# A helical minibinder against a Plectus sambesii DUF7083 protein

The target was a DUF7083 domain-containing protein from Plectus sambesii, and the sequence used may be a single domain of it.

Target sequence: MEQLVELLKKQLEASEKRADERAAAEAKREVKRAAEETKREEKRAAAELKRQAADLQREEDRKAEDAALRAEYATTTQALLARIEALSTHRLDKGATTPLSTASAQERIIHSLSQRIAEFRYDPDNDVTFENWFKRFEGTLQVDGRSLDEKSRVRLIISKLDTAGFTRYANHVLPQSPGDIGFNDTVTLLTEL

Starting minibinder: SRLELIREMNEVIDEFLDVGNYTDDELFDASMYLKRNPYMSEEELRKVIRGLRRQLRRARRSQ

Predicted complex (target, then binder):
Amino acid sequence: MEQLVELLKKQLEASEKRADERAAAEAKREVKRAAEETKREEKRAAAELKRQAADLQREEDRKAEDAALRAEYATTTQALLARIEALSTHRLDKGATTPLSTASAQERIIHSLSQRIAEFRYDPDNDVTFENWFKRFEGTLQVDGRSLDEKSRVRLIISKLDTAGFTRYANHVLPQSPGDIGFNDTVTLLTEL
Amino acid sequence: SRLELIREMNEVIDEFLDVGNYTDDELFDASMYLKRNPYMSEEELRKVIRGLRRQLRRARRSQ
């Protein structure tokens, strides 16, 4: 009897020791898994910062390239625009053998109409199409622009297009000049774009 | 690149103005291209340059 009780005590103590060892091992694995998770989170955070820095650098490079393009553009473009303005003035002098009052009257009418006609910005989601825009000003052009020749009416309408609209239209009609296209054809083509 | 195409467009326009024989409409169109070229894509710039070179060739034959 006494020897059996002592054996059972030793087995119970051994079982408790194994349970304590398993609990300690489990706690150690849990600490290790937490440390590994923290390390992975830090690695992911570092990778995200690296991507953000790369994105910012690319944006800065694009801005610098755009600034360089504008700098090259401004000098040569302004010189050519000034030259065209001077040539337009000399063409008026060359036309001095024609009635000046007719040219000046058309210029005054064009200037007045240009101030009264809003720039066309294509926006079909808000019903801003060329057809709807033109309907608003068609009457004004017919009445107040009745003395304008066809070329002057074409130039007026084309000048009211925004940058994207003019560029698209001008490219669409190449090799023709937009100014060489008749008024009705201009309206038809712009409506179809 | 767009910078190179803008330079080429400006050179063609400059030469066209030197040669002469341009119409009033061609002069107007050139001014509009110059005002708008910072917003043009490379494809659009190439199309405009081709058109301007055709006008220049026509002007040279008319001398």
């Amino acid at each position: 009897m006494e020897q059996l009780v002592e054996l059972l005590k030793k087995q119970l103590e051994a079982s408790e020791k194994r349970a304590d060892e398993r609990a300690a091992a489990e706690a150690k694995r849990e600490v290790k898994r937490a440390a590994e998770e923290t390390k992975r989170e830090e690695k992911r955070a570092a990778a995200e910062l690296k991507r953000q820095a790369a994105d910012l650098q690319r944006e800065e490079d694009r801005k610098a390239e755009d600034a360089a393009l504008r700098a090259e553009y401004a000098t040569t473009t302004q010189a050519l625009l000034a030259r065209i303005e001077a040539l337009s003035t000399h063409r008026l002098d060359k036309g001095a053998t024609t009635p000046l009052s007719t040219a000046s009257a058309q210029e005054r009418i064009i200037h007045s109409l240009s101030q009264r006609i809003a720039e066309f910005r294509y926006d079909p989601d808000n019903d801003v199409t060329f057809e709807n825009w033109f309907k608003r000003f068609e009457g004004t052009l017919q009445v107040d622009g009745r003395s304008l020749d066809e070329k002057s009416r074409v130039r007026l309408i084309i000048s009211k297009l925004d940058t994207a609209g003019f560029t698209r239209y001008a490219n669409h009609v190449l090799p023709q000049s937009p100014g060489d296209i008749g008024f009705n054809d201009t309206v038809t083509l712009l409506t179809e774009l | 690149s767009r910078l190179e195409l803008i330079r080429e467009m400006n050179e063609v326009i400059d030469e066209f103005l030197d040669v002469g024989n341009y119409t009033d409409d061609e002069l107007f169109d050139a001014s509009m291209y110059l005002k708008r070229n910072p917003y043009m894509s490379e494809e659009e710039l190439r199309k405009v340059i081709r058109g301007l070179r055709r006008q220049l060739r026509r002007a040279r034959r008319s001398q």

The target's site had two sides. One was a helix bearing Y73, L80, L81, I84 and L87 beside the basic R83 and R91. The other ran from K151 and R155, past F166, to a loop around S177.

All structures and effects on binding described here came from computation, not experiment. Each round mutated the template, meaning the best design so far.

## Helix 2 and its flanking helices

Round 1 combined F28→P and L34→I in binder helix 2, where F28 had rested on target R155 and I158, and L34 on target T77, L80 and L81. The variant ranked far worse and could not be placed reliably. Proline probably disrupted the helix while removing an aromatic contact, though neither mutation was tested alone.

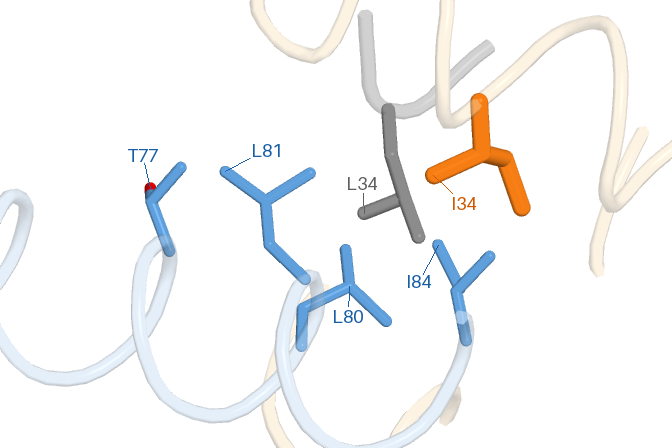
L34→I near target T77, L80, L81 and I84, with the old side chain gray, the new one orange and target residues blue. The close-ups each come from a single predicted structure, whose polar contacts are dashed; a bond that most other predictions lack is treated as absent in the text.

Round 2 made K47→R in binder helix 3, where the lysine had lain against target N171. The predicted effect was neutral, and the template stayed. Arginine only grazed N171, apparently preserving the charge without adding anything useful.

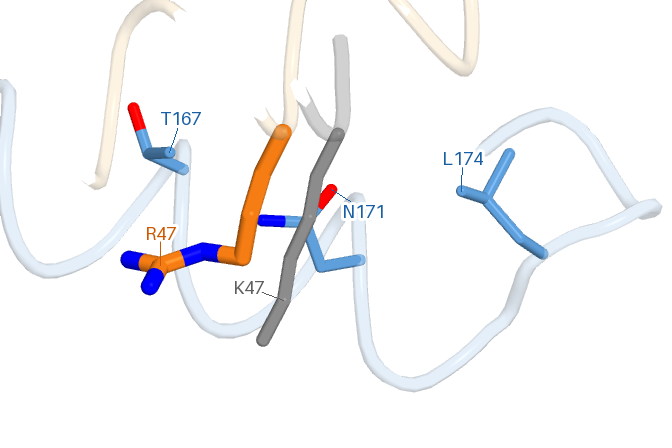
K47→R beside target T167, N171 and L174.

Round 3 joined L17→M and D18→E in helix 1 with E44→F in helix 3. On the target, the leucine had touched R83 and I84, the aspartate had formed a salt bridge with R83, and the glutamate had met T167. The set was predicted to diminish binding sharply and gave no dependable pose. Longer side chains may have fitted poorly around R83, but the bulky phenylalanine could equally have been responsible.

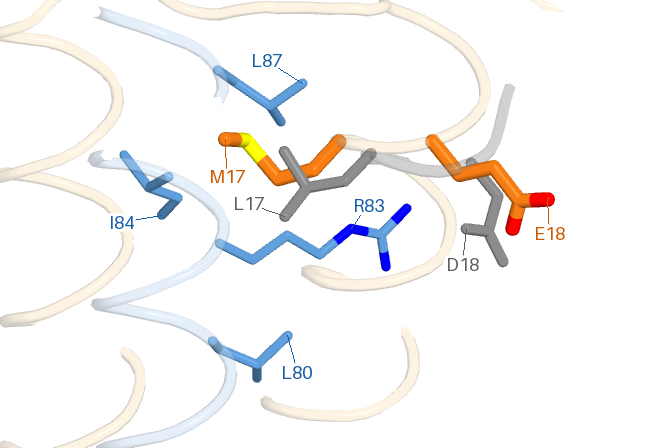
L17→M and D18→E, laid onto the earlier design's pose, with target L80, R83, I84 and L87.

Round 4 tried D25→N early in helix 2. The aspartate had paired with target K151 and R155 and touched G179, while lying near the like-charged D180. The ranking hardly moved, so D25 stayed. Asparagine hydrogen-bonded to target R155, D180 and the G179 backbone, while binder I13 lost target L80. Relief from repulsion plausibly offset the lost salt bridges.

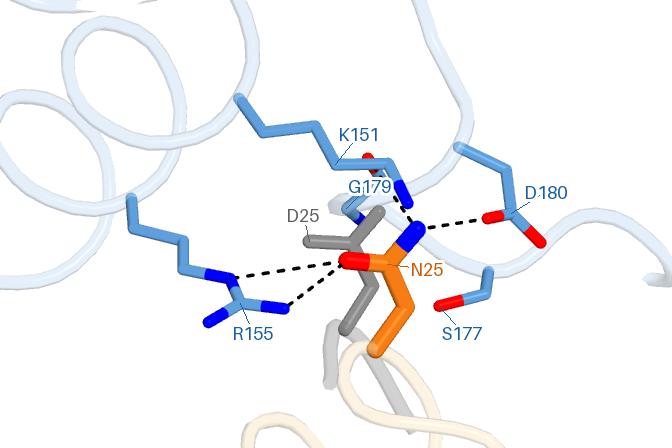
D25→N among target K151, R155, G179 and D180.

Round 5 changed the same salt-bridging residue by D25→E and added L27→K, replacing a leucine that had leaned on target I84 and L87. The predicted effect was negative, with no trustworthy placement. A charge facing that hydrophobic patch was a likely cause, although the longer acid may have contributed.

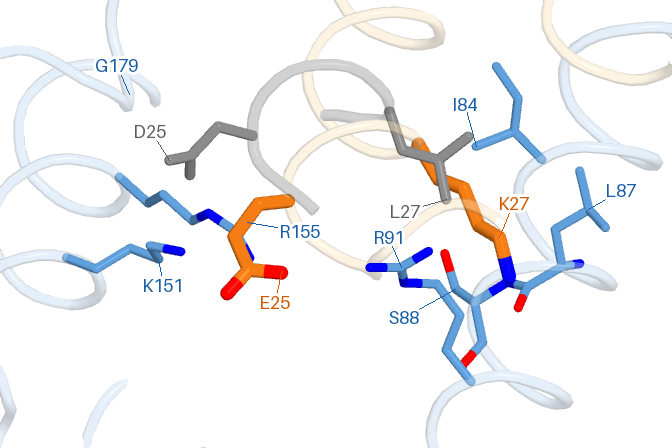
D25→E and L27→K, overlaid on the earlier design's pose, with target I84, L87, K151 and R155.

## Around target T163, F166 and the S177 loop

Round 6 introduced R36→H in helix 2. The arginine had hydrogen-bonded to the backbone of target L161 and lain against T163 and F166. This mutation was predicted to boost binding and entered the template. Histidine kept the latter neighbors and hydrogen-bonded to T163, suggesting that a compact polar ring suited this spot better than a long cation. The gain came despite lost contacts at binder Y33, L34 and K35.

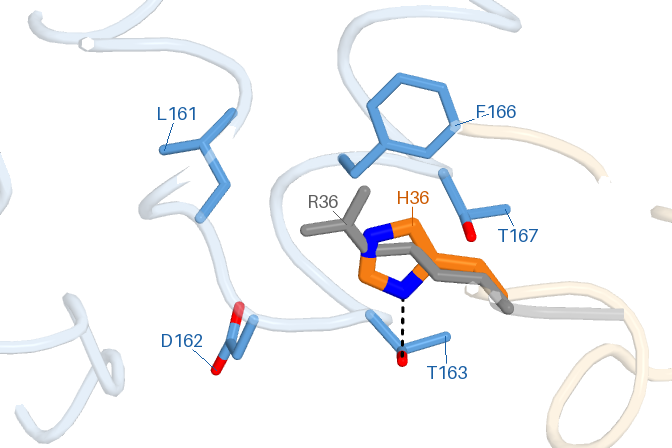
R36→H with target L161, T163 and F166.

Round 7 made D29→N in helix 2, where aspartate had touched target P178 and hydrogen-bonded to S177 and the G179 backbone. Predicted binding was essentially unchanged, and the mutation was not kept. Only the G179 bond remained, so the charge and other contacts seemed dispensable.

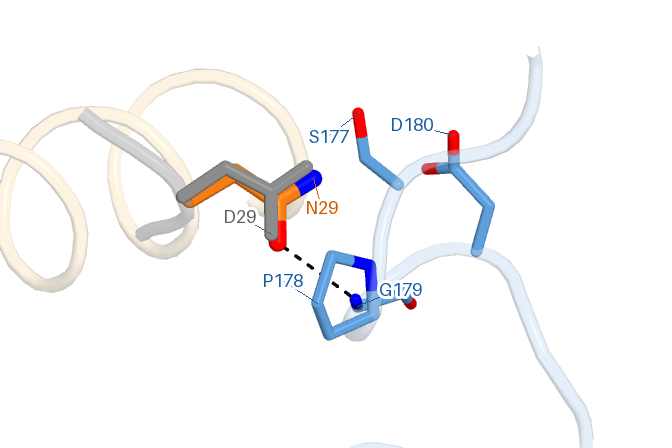
D29→N beside target S177, P178, G179 and D180.

Round 8 tested M32→F in mid-helix 2, where methionine had nestled against target I158, S159 and F166. The variant ranked worse. The ring reached target F166, Y169, A170, V173, L174 and P178, but the pose shifted: binder Y22 lost its backbone hydrogen bond to target R91, and binder Y33 left target F166. The rigid ring apparently found room at its neighbors' expense.

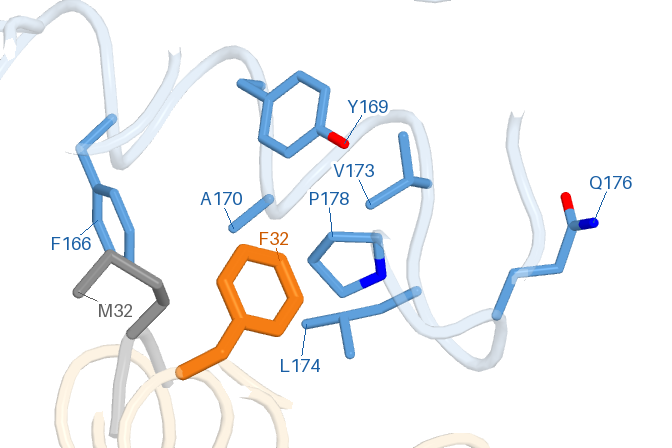
M32→F among target F166, Y169, A170, V173, L174 and P178.

Round 9 combined D18→W, D29→N and Y33→T. Binder D18 had paired with target R83, D29 had contacted the target's S177 loop, and Y33 had rested on target F166. The predicted effect was strongly negative, and the binder's position became uncertain. Since D29→N alone had been neutral, suspicion fell on replacing the salt bridge with tryptophan, or the tyrosine ring with a small, helix-disfavoring threonine.

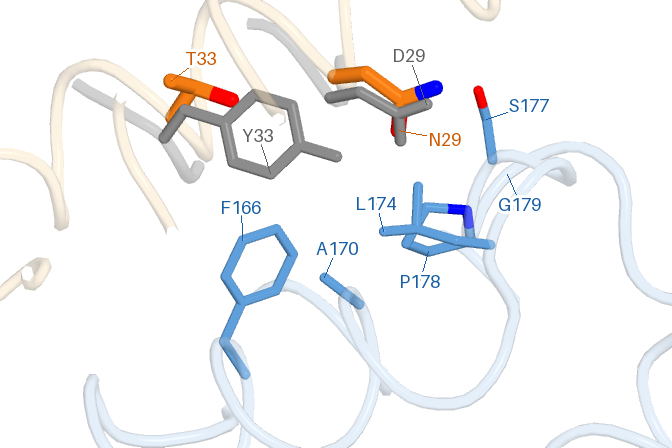
D29→N and Y33→T near target F166, A170, S177 and P178.

## The binder's N-terminal end and the approach to helix 3

Round 10 paired S1→Y with Y39→F. The terminal serine had only brushed target E65, and the tyrosine ending helix 2 had touched target T163. The pair ranked far worse. Phenylalanine still met T163 and the new tyrosine found no stable partner, so the contacts did not explain the drop.

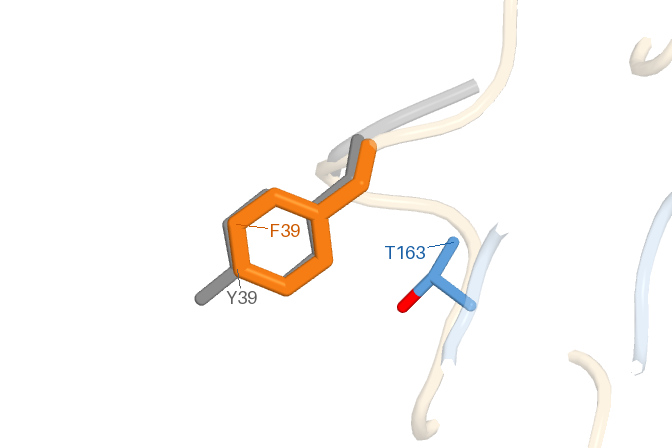
Y39→F next to target T163.

Round 11 brought Y39→K and E44→M, at positions that had touched target T163 and T167, respectively. The predicted effect was positive, and both were carried forward. Lysine still lay on T163, while methionine spread across target T167, A170 and N171. Binder N37 gained a hydrogen bond to target T77 amid other contact changes. A flexible nonpolar chain plausibly suited the uncharged patch better than glutamate, but neither mutation was isolated.

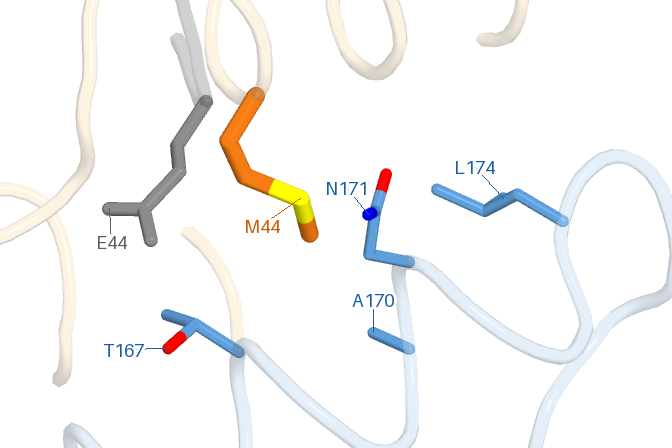
E44→M with target T167, A170, N171 and L174.

## The faces of helices 1 and 3

Round 12 combined R2→Q and N10→Q in helix 1 with D29→N. Binder R2 had lacked a steady partner, N10 had hydrogen-bonded to target T77 and touched L80, and D29 had bonded to target S177. Together they were predicted to boost binding, and the variant became the template.

Binder Q2 hydrogen-bonded to target R70. Q10 kept the old contacts and reached target T76 and Y73, bonding to the latter's backbone. N29 bonded to target D180 and the G179 backbone, while binder Y33 and V48 picked up target S177 and L174, respectively. Since D29→N had been neutral on an earlier template, the glutamines may have mattered more, though the credit could not be divided.

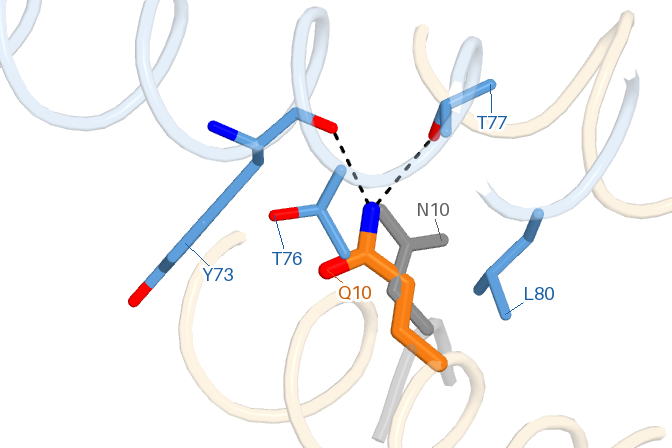
N10→Q against target Y73, T76, T77 and L80.

Round 13 made M9→A in helix 1 with K47→R and G51→V in helix 3. Only the lysine had held a steady target contact, by then with L174. The set was predicted to diminish binding greatly, and no reliable complex emerged. K47→R had been harmless earlier, so the other mutations may have disturbed the binder's own packing.

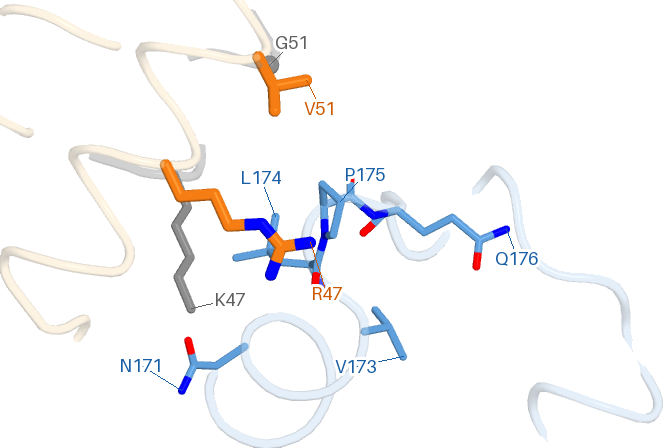
K47→R and G51→V, superposed on the earlier design's pose, near target N171, V173, L174 and P175.

Round 14 tried D14→S in helix 1, where aspartate had touched target L80 and formed a salt bridge with R83. The variant ranked level with the template and was set aside. Serine hydrogen-bonded to R83, perhaps compensating for the lost ion pair. Binder L3 gained target D66, while binder Y22 lost its bond to target R91.

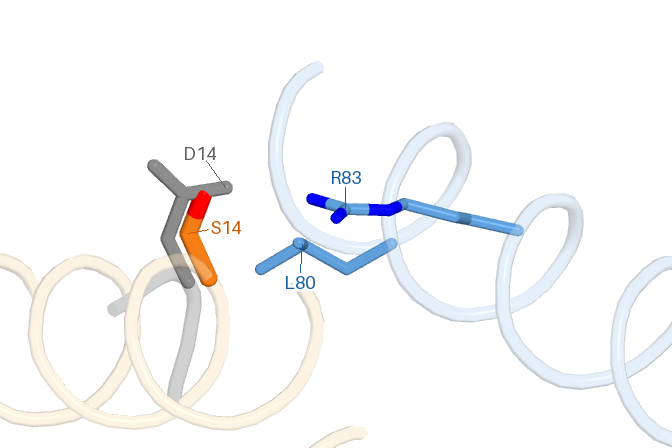
D14→S beside target L80 and R83.

Round 15 paired K47→R with S62→A in helix 3. The lysine had rested on target L174, and the serine had made no lasting contact. The predicted effect was negligible, and neither was adopted. Arginine added a hydrogen bond to the L174 backbone, possibly offset by binder N37 losing its bond to target T77. Alanine found no partner.

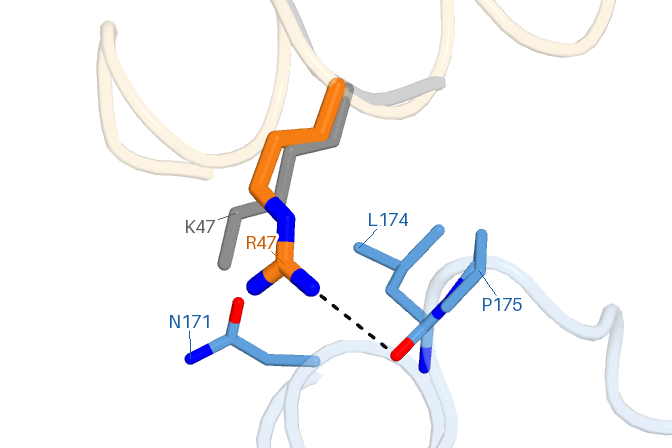
K47→R with target N171, L174 and P175.

## The whole interface

The best design came from round 12 and ranked far better than the start, with a confidently predicted interface. It carried R2→Q, N10→Q, D29→N, R36→H, Y39→K and E44→M.

Final sequence: SQLELIREMQEVIDEFLDVGNYTDDELFNASMYLKHNPKMSEEMLRKVIRGLRRQLRRARRSQ

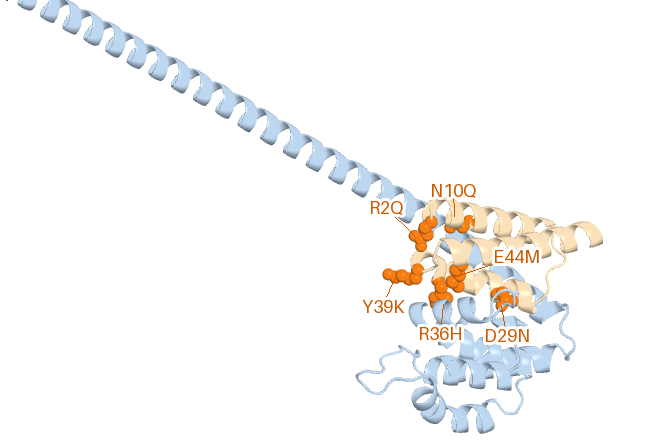
The final complex, with the target pale blue, the binder pale orange and side chains that differ from the start as orange spheres.

The predictions favored a hydrophobic center, with binder L17, L27 and L34 on the target helix from L80 to L87, and binder F28, a flexible M32 and Y33 around target I158 and F166. Acids at binder 14, 18, 24 and 25 faced the target's basic residues, although neutral hydrogen-bonding replacements were tolerated at 14 and 25.

Histidine at binder 36 gave the only predicted gain traced to one mutation. Glutamines at 2 and 10 with asparagine at 29 were favored as a group, as was lysine at 39 with methionine at 44. The predictions argued against phenylalanine at 32 and, less certainly because they came in combinations, against proline in helix 2, a charge at 27, larger residues at 18, a small residue at 33, and changes at 9 and 51 that might upset the binder's fold.